# Reading an antibody interface with a Streptomyces ANTAR domain-containing protein

The target, an ANTAR domain-containing protein from Streptomyces: MPVPLREGDRHHTTPADAAWPEIRTLAETLSAGRSRDADIMMWSAATTLSARDVQIFVAQCRAVGLEEAADQVITNAARRDTQAVLNIASALHDSEQYTDAGLLLSAAAQEE

The starting antibody Fv: VH: QVQLQESGPGLVKPSETLSLTCTVSGFSLSFSVLHWVRQAPGKGLEWLGVIHPLGLKHYNTPFTSRLTISVDTSKNQFSLKLSSVTAADTAVYYCARSQYSYFDHWGQGTLVTVSS VL: EIVLTQSPDFQSVTPKEKVTITCRASQSVGSDLHWYQQKPDQSPKLLIKHARNLASGIPSRFSGSGSGTDFTLTINSLEAEDAATYYCQQQEERIITFGQGTKLEIK

Predicted complex (target, then binder):
């Protein structure tokens, strides 16, 4: 399916062309039905990475069509402390991932 | 209580392989992000590499051809191998756990000297 | 790779004085800039996470501030036990870098 033309828009490619090795491995794990292993990978990304690296991980998931994985990483990240959540929200906002920032903040508001 | 402890030989000959093991307790390796960091005498901290759950790895660029990091969850250990060492690899080597992009626990460090 | 530059490299200070150490990043790191204390012959210890949040067990005389590229570690009313080397640290695209360190000595 072609992506609509936009100035500076990303181009969807195969997972092997654009993504960090971790994204390729996540895609392979999901396609193999290894859902427990995929959950571990998404939890680790959400809880151990810097805000910028969470933002990149989410963006790369979406770029290769891993939409549910991107959502899961964001909702897992909402469980981090307040400063971490705010830092991630800022990184997402600054990268124009506005829907992702909204999802993060909404999920974090539900945690407490 | 979270603990990390480095072990290995204190002396390694030039051109040989430096091998270290970090033994951990008080936390699950399966969910942990673990690093090697070194510090040459009188110098600053230098990050070497990281291993993520399920064995995903990333190495600092200068070390990509010489460094191998691995994990053995059944022994609560992760390991470093650095090949073709020179005197420039003399350092205190630390294993460390990260969380939220910062290191929350460090081992005590082990000095490795590269000398003939 | 993001370079972290600390200032000063070395400072000799009197107990009870206020000490300020800076860390400048070559590119923005947001607020994900962390500080460590390393006393002689010891491993580093986490002092401050996310630019301003004190780690567990750290005395309130330590504080941090800043965002983007310019960060500051402050020690109010310096104690003799604060003689150590201090490092800033960040992560970007899986690469971790440290500042070169700031050594504090007590007069």
């Amino acid at each position: 399916m072609p992506v609509p033309l936009r100035e500076g828009d990303r181009h969807h490619t195969t997972p092997a062309d654009a993504a960090w090795p971790e994204i390729r491995t996540l895609a392979e794990t999901l396609s193999a039905g290894r859902s427990r292993d995929a959950d571990i990978m998404m939890w680790s990304a959400a809880t151990t990475l810097s805000a910028r690296d969470v933002q990149i991980f989410v963006a790369q998931c979406r770029a290769v069509g891993l939409e549910e994985a991107a959502d899961q990483v964001i909702t897992n990240a909402a469980r981090r402390d307040t400063q971490a959540v705010l830092n991630i929200a800022s990184a997402l906002h600054d990268s124009e991932q506005y829907t992702d920032a909204g999802l993060l903040l909404s999920a974090a508001a539900q945690e407490e | 209580q979270v603990q990390l402890q480095e072990s290995g030989p204190g002396l390694v000959k030039p051109s040989e392989t430096l091998s270290l093991t970090c033994t951990v307790s008080g936390f699950s390796l399966s969910f942990s992000v673990l690093h090697w960091v070194r510090q040459a005498p009188g110098k600053g901290l230098e990050w070497l590499g990281v291993i993520h759950p399920l064995g995903l790895k990333h190495y600092n660029t200068p070390f990509t051809s010489r460094l191998t990091i691995s994990v053995d969850t059944s022994k609560n250990q992760f390991s470093l191998k650095l090949s073709s060492v020179t005197a420039a690899d003399t350092a205190v080597y630390y294993c460390a756990r990260s969380q939220y992009s910062y290191f929350d626990h460090w081992g005590q460090g082990t000095l490795v000297t590269v000398s003939s | 790779e993001i370079v972290l530059t600390q200032s000063p490299d070395f400072q000799s200070v009197t107990p009870k004085e206020k000490v300020t150490i800076t860390c400048r990043a070559s590119q923005s790191v947001g607020s994900d800039l962390h500080w460590y204390q390393q006393k002689p012959d010891q491993s580093p210890k986490l002092l401050i996470k996310h630019a301003r949040n004190l780690a567990s067990g750290i005395p309130s005389r330590f504080s941090g501030s800043g965002s983007g590229t310019d960060f500051t570690l402050t020690i109010n009313s310096l104690e003799a036990e604060d003689a150590a080397t201090y490092y800033c640290q960040q992560q970007e695209e899986r690469i971790i870098t440290f500042g070169q360190g700031t050594k504090l000595e007590i007069k």

The site is mostly helical. The heavy chain covers target Asp37 to Thr48, while the light chain meets target Ser50 to Ile56, Gln83 and Asn87. Both reach target Glu22. Numbering is sequential along each chain.

All structures and outcomes here are computational predictions, and real binding may differ. Each trial edits the parent sequence, meaning the best design so far.

## Trial 1: light-chain E92F

Light-chain Glu92 in CDR-L3 lies against target Arg52 and forms a salt bridge with it. Phenylalanine ranks worse. The ring still meets that arginine but cannot pair with its charge, a likely cost. Hydrogen bonds to target Thr48 and Asn87 also disappear elsewhere.

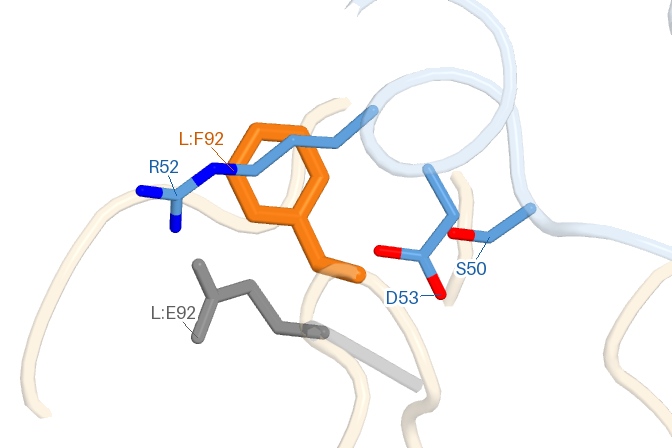
Light-chain E92F, with the old side chain gray, the new one orange, and target Ser50, Arg52 and Asp53 blue. Throughout, dashed lines are the polar contacts of just the one model drawn; some don't hold up in repeat predictions, and the text doesn't count them.

## Trial 2: light-chain R94G

Light-chain Arg94, also in CDR-L3, rests on target Trp20, pairs with target Glu22 and hydrogen-bonds through its backbone to target Asp53. The calculation strongly disfavors glycine. No reliable pose emerges, though losing both packing and charge pairing is a plausible cause.

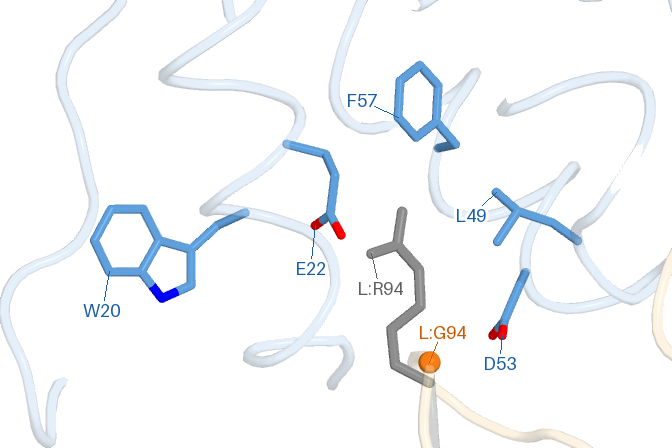
Light-chain R94G beside target Trp20, Glu22 and Asp53.

## Trial 3: heavy-chain L54N

Heavy-chain Leu54 in CDR-H2 sits against target Asp37 and Met41. Asparagine is predicted to be very harmful. The complex cannot be placed with confidence; a polar amide may be a poor partner for the methionine.

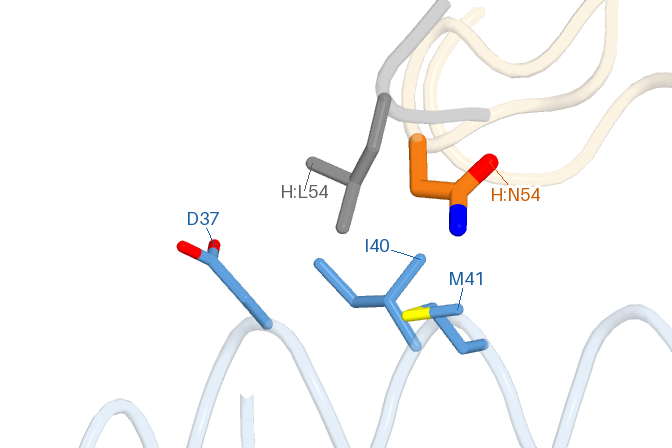
Heavy-chain L54N near target Asp37, Ile40 and Met41.

## Trial 4: heavy-chain Y100E

Heavy-chain Tyr100 in CDR-H3 contacts target Thr47 and Arg80, sharing a backbone hydrogen bond with the threonine. Glutamate ranks far better and enters the parent sequence.

Its backbone now bonds to target Thr48 as well as Thr47, and it still lies against target Arg80, although light-chain Asp32 loses its bond to target Asn87. A slimmer, flexible polar side chain probably lets the loop settle against the helix end. No salt bridge to the arginine appears.

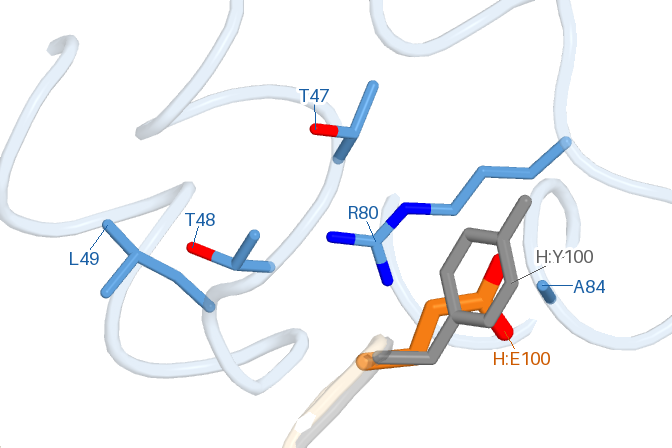
Heavy-chain Y100E with target Thr47, Thr48 and Arg80.

## Trial 5: heavy-chain E100I

Isoleucine replaces the new heavy-chain Glu100, which contacts target Thr47, Thr48 and Arg80. This is expected to hurt badly. There is no dependable pose to inspect, but a nonpolar, beta-branched side chain may interfere with the close backbone pairing.

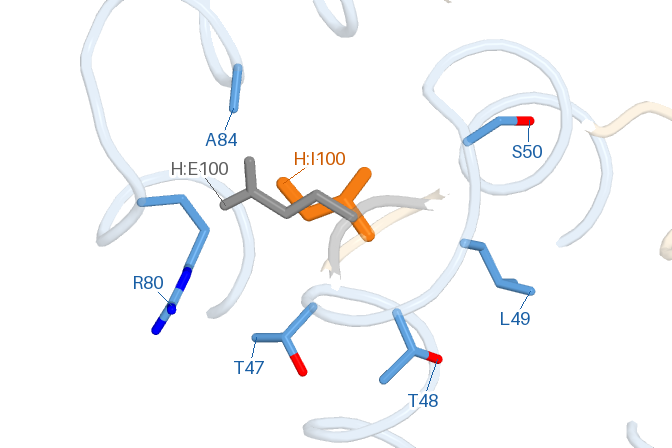
Heavy-chain E100I with target Thr47, Thr48 and Arg80.

## Trial 6: light-chain R94G

In the parent sequence carrying heavy-chain Glu100, light-chain Arg94 still engages target Trp20, Glu22 and Asp53. Glycine again ranks far worse. The backbone bond to target Asp53 survives, which points to the missing side-chain contacts as the cost. Light-chain Glu92 also approaches that aspartate, possibly adding repulsion.

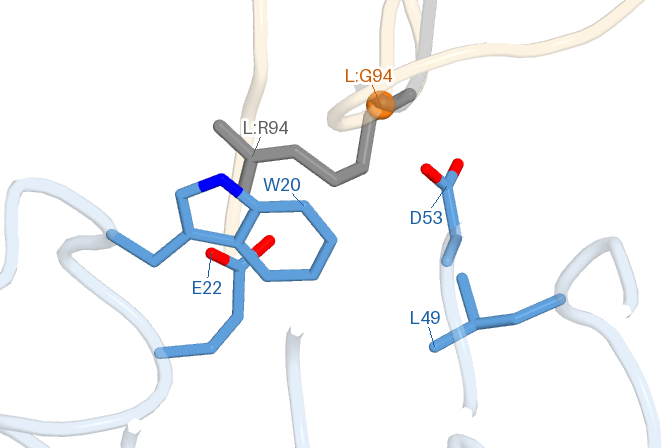
Light-chain R94G near target Trp20, Glu22, Leu49 and Asp53.

## Trial 7: heavy-chain L56G

Heavy-chain Leu56 in CDR-H2 leans on target Glu22 and Thr25. Glycine is heavily disfavored by the calculation. It holds no lasting contact, suggesting that a side chain is needed to reach this helix.

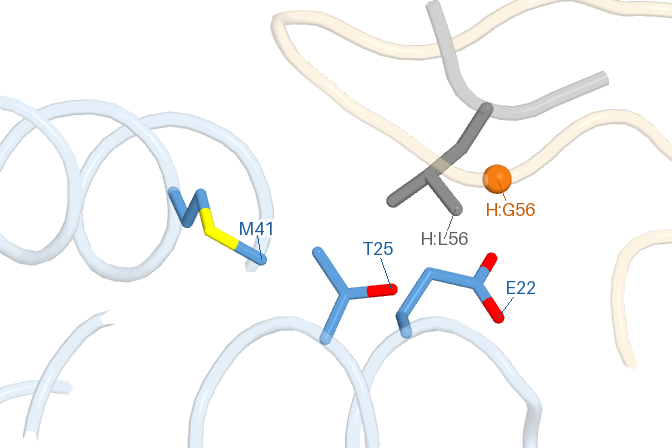
Heavy-chain L56G beside target Glu22, Thr25 and Met41.

## Trial 8: heavy-chain S101H

Heavy-chain Ser101 in CDR-H3 touches target Ser50 and pairs backbone to backbone with target Thr48. Histidine ranks much worse. It gains packing and a hydrogen bond at target Leu49, but heavy-chain positions 100 and 101 both lose their bonds to target Thr48. The ring probably pushes the loop out of register.

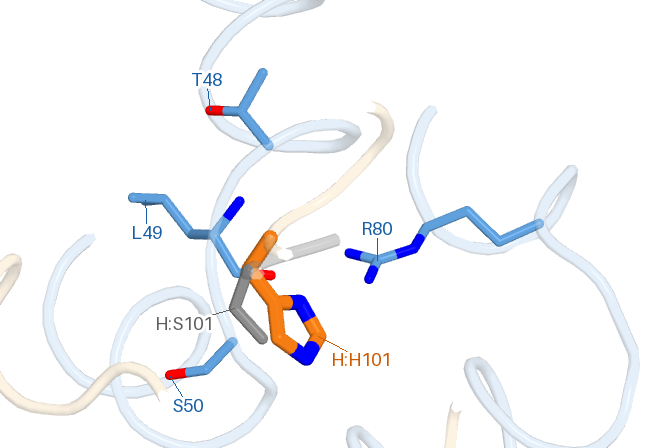
Heavy-chain S101H with target Thr48, Leu49 and Ser50.

## Trial 9: heavy-chain L54F

Heavy-chain Leu54, against target Asp37 and Met41, now becomes phenylalanine. The predicted harm is large. The ring reaches target Ile40, while heavy-chain Pro53 loses contact with that residue, so the extra bulk seems to displace a neighbor. Heavy-chain Glu100 also nears the like-charged target Asp81.

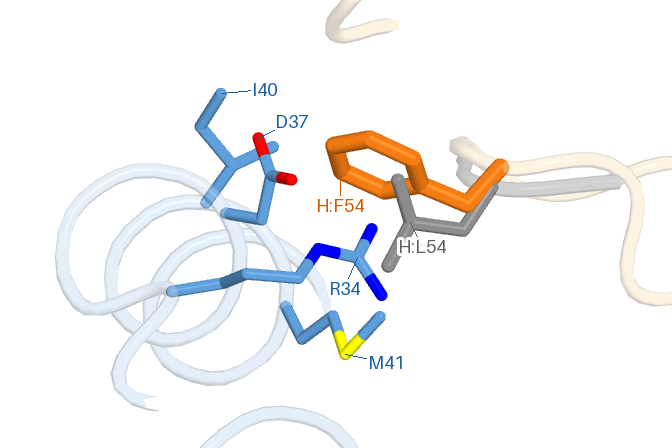
Heavy-chain L54F near target Asp37, Ile40 and Met41.

## Trial 10: light-chain R52A

Light-chain Arg52 in CDR-L2 only grazes target Gln83. Alanine is predicted to be harmless, but is not carried forward. It makes no stable contact, and there was apparently little to lose.

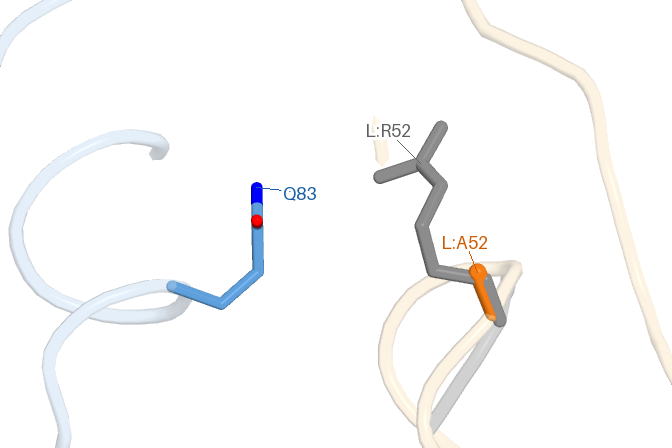
Light-chain R52A beside target Gln83.

## Trial 11: heavy-chain S101L

Leucine replaces heavy-chain Ser101 next to target Thr48 and Ser50. It is expected to hurt severely. Leucine contacts target Leu49 and Ser50, but the CDR-H3 backbone bonds to target Thr47 and Thr48 are gone. With histidine, this suggests that the position has little room.

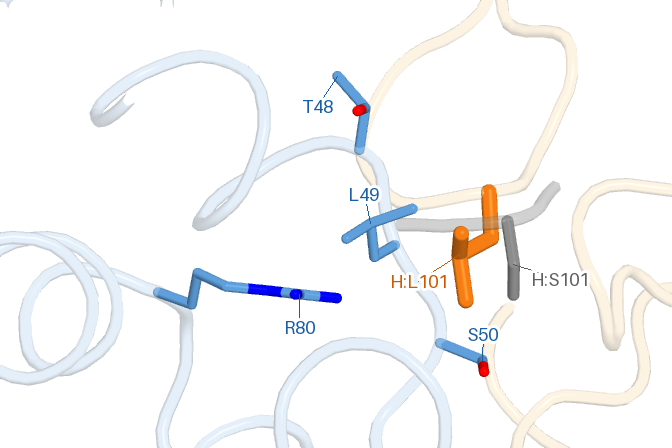
Heavy-chain S101L with target Thr48, Leu49 and Ser50.

## Trial 12: light-chain S31Q

Light-chain Ser31 in CDR-L1 brushes target Asn87. Glutamine ranks about the same, so serine stays. The longer side chain meets that asparagine and hydrogen-bonds to target Gln83, but light-chain Glu92 loses its salt bridge to target Arg52. These changes may cancel.

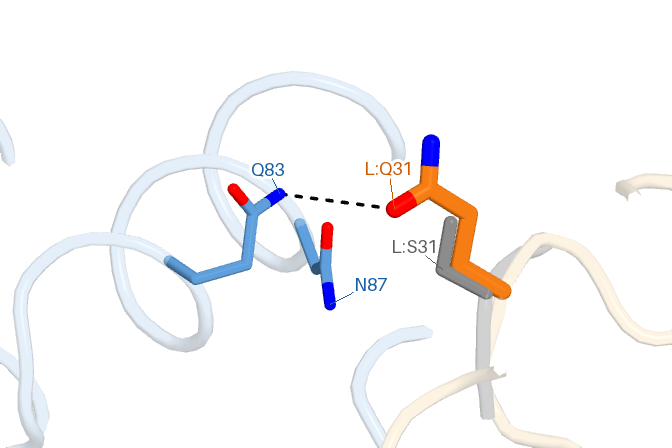
Light-chain S31Q beside target Gln83 and Asn87.

## Trial 13: heavy-chain E100Q

This edit removes the charge of heavy-chain Glu100, which lies against target Arg80 and bonds to target Thr47 and Thr48. The calculation has no real preference, and glutamate stays. Glutamine keeps the same contacts, so the advantage over tyrosine probably reflects shape and backbone fit more than charge.

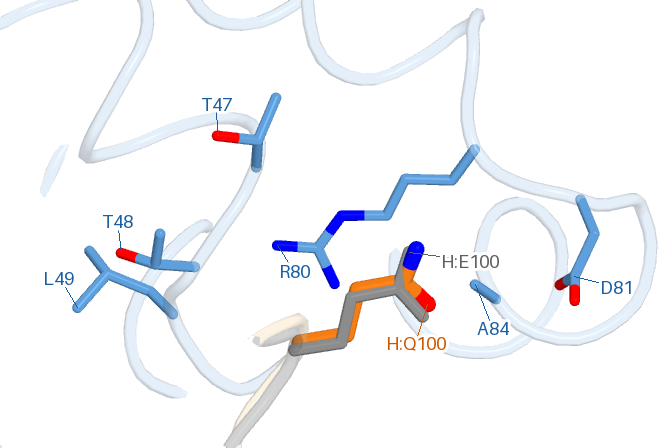
Heavy-chain E100Q with target Thr47, Thr48, Arg80 and Asp81.

## Trial 14: heavy-chain Q99S

Heavy-chain Gln99 in CDR-H3 makes only glancing contact with target Thr47 and Thr48. Serine is expected to neither help nor hurt and is not adopted. Its contact is equally faint, suggesting that this side chain contributes little.

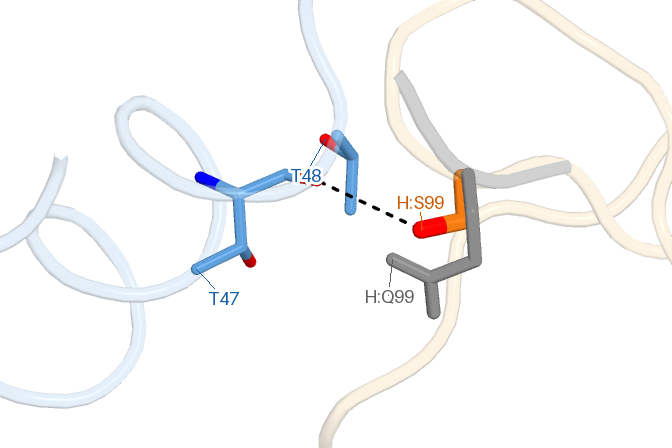
Heavy-chain Q99S near target Thr47 and Thr48.

## Trial 15: light-chain S31D

Light-chain Ser31, just within reach of target Asn87, becomes aspartate. The design ranks far worse. Aspartate rests on the asparagine, while heavy-chain Glu100 loses its bond to target Thr48 and approaches target Asp81. A new charge beside light-chain Asp32 might shift the docking, but the local contact does not explain the drop.

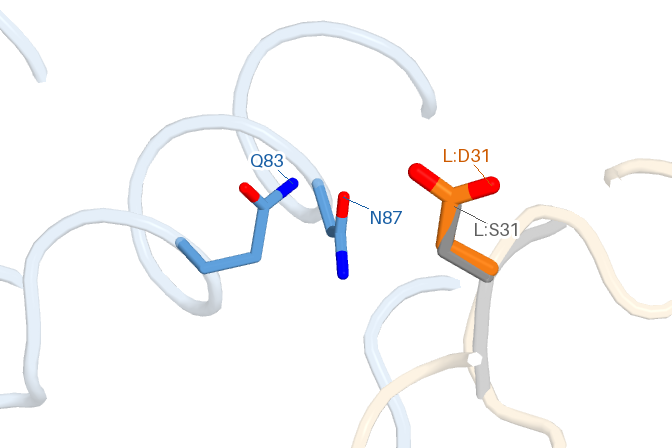
Light-chain S31D beside target Gln83 and Asn87.

## Trial 16: light-chain D32T

Light-chain Asp32 in CDR-L1 contacts target Ser50 and hydrogen-bonds to the backbone of target Ala51. Threonine is strongly disfavored by the calculation, and the pose becomes uncertain. Aspartate suits the exposed backbone amides at the start of a helix, a role threonine may be unable to fill here.

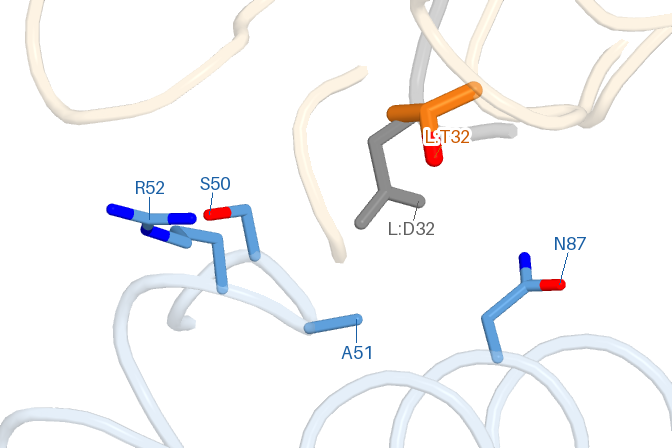
Light-chain D32T with target Ser50, Ala51, Arg52 and Asn87.

## Trial 17: light-chain V29I

Light-chain Val29 in CDR-L1 has no consistent contact with the target. Isoleucine is predicted to be helpful and joins the parent sequence.

It only skims target Arg52, but light-chain Asp32 regains its bond to target Asn87, and light-chain His50 and Arg52 settle against target Ala84 and Gln83, respectively. The added carbon may work indirectly, adjusting how the light-chain loops sit.

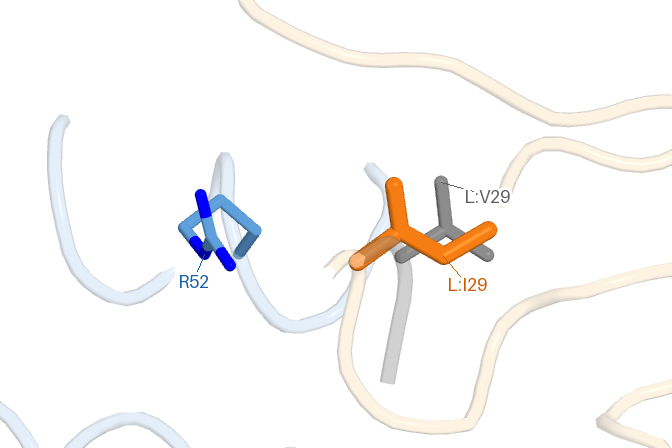
Light-chain V29I near target Arg52.

## Trial 18: light-chain S31G

With light-chain Ile29 in place, light-chain Ser31 still makes only slight contact with target Asn87. Glycine ranks better and is kept. Its backbone hydrogen-bonds to that asparagine, probably because removing the side chain permits a closer approach or a different turn.

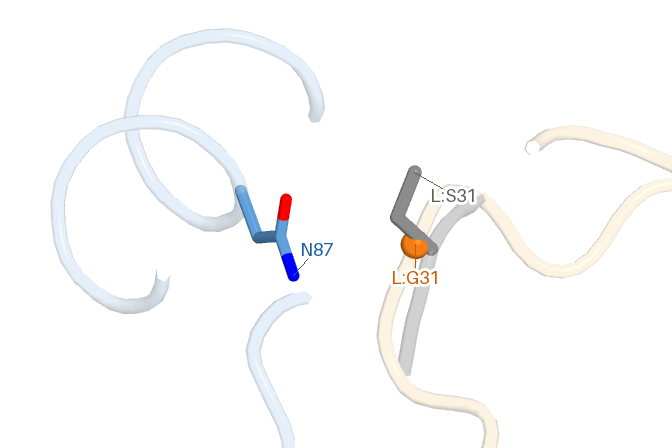
Light-chain S31G beside target Asn87.

## Heavy-chain Y100E with light-chain V29I and S31G

The best design combines these three edits. It ranks far better than the start, and its interface is predicted with confidence.

Its sequence: VH: QVQLQESGPGLVKPSETLSLTCTVSGFSLSFSVLHWVRQAPGKGLEWLGVIHPLGLKHYNTPFTSRLTISVDTSKNQFSLKLSSVTAADTAVYYCARSQESYFDHWGQGTLVTVSS VL: EIVLTQSPDFQSVTPKEKVTITCRASQSIGGDLHWYQQKPDQSPKLLIKHARNLASGIPSRFSGSGSGTDFTLTINSLEAEDAATYYCQQQEERIITFGQGTKLEIK

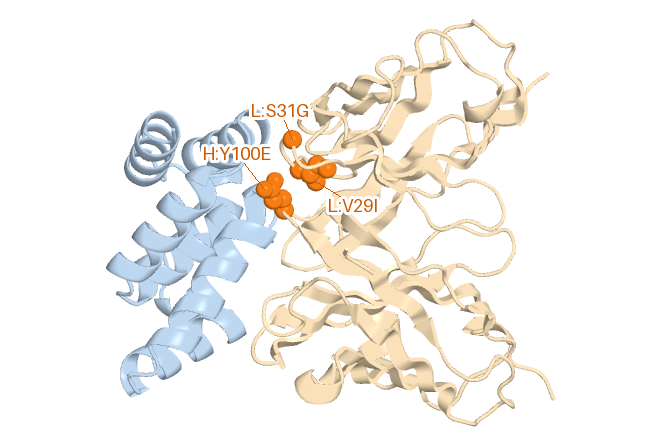
The whole final complex, with the target pale blue, the antibody pale orange and side chains that differ from the start as orange spheres.

## What this target wants

The predictions favor a CDR-H3 that pairs its backbone with target Thr47 and Thr48. That calls for a flexible polar residue, glutamate or glutamine, at heavy-chain 100 and a small serine at 101. Tyrosine or isoleucine at the former and bulk at the latter are disfavored. In CDR-H2, leucine is preferred to asparagine or phenylalanine at heavy-chain 54, and to glycine at 56.

On the other side, the predictions favor light-chain Arg94 against target Trp20 and Glu22, light-chain Glu92 opposite target Arg52, and light-chain Asp32 at the backbone of target Ala51. Isoleucine is preferred at light-chain 29 and glycine at 31, where aspartate is best avoided. Heavy-chain 99 and light-chain 52 tolerate the smaller residues tried. Overall, extra side-chain contact is not expected to improve binding when it costs the backbone bonds or salt bridges already in place.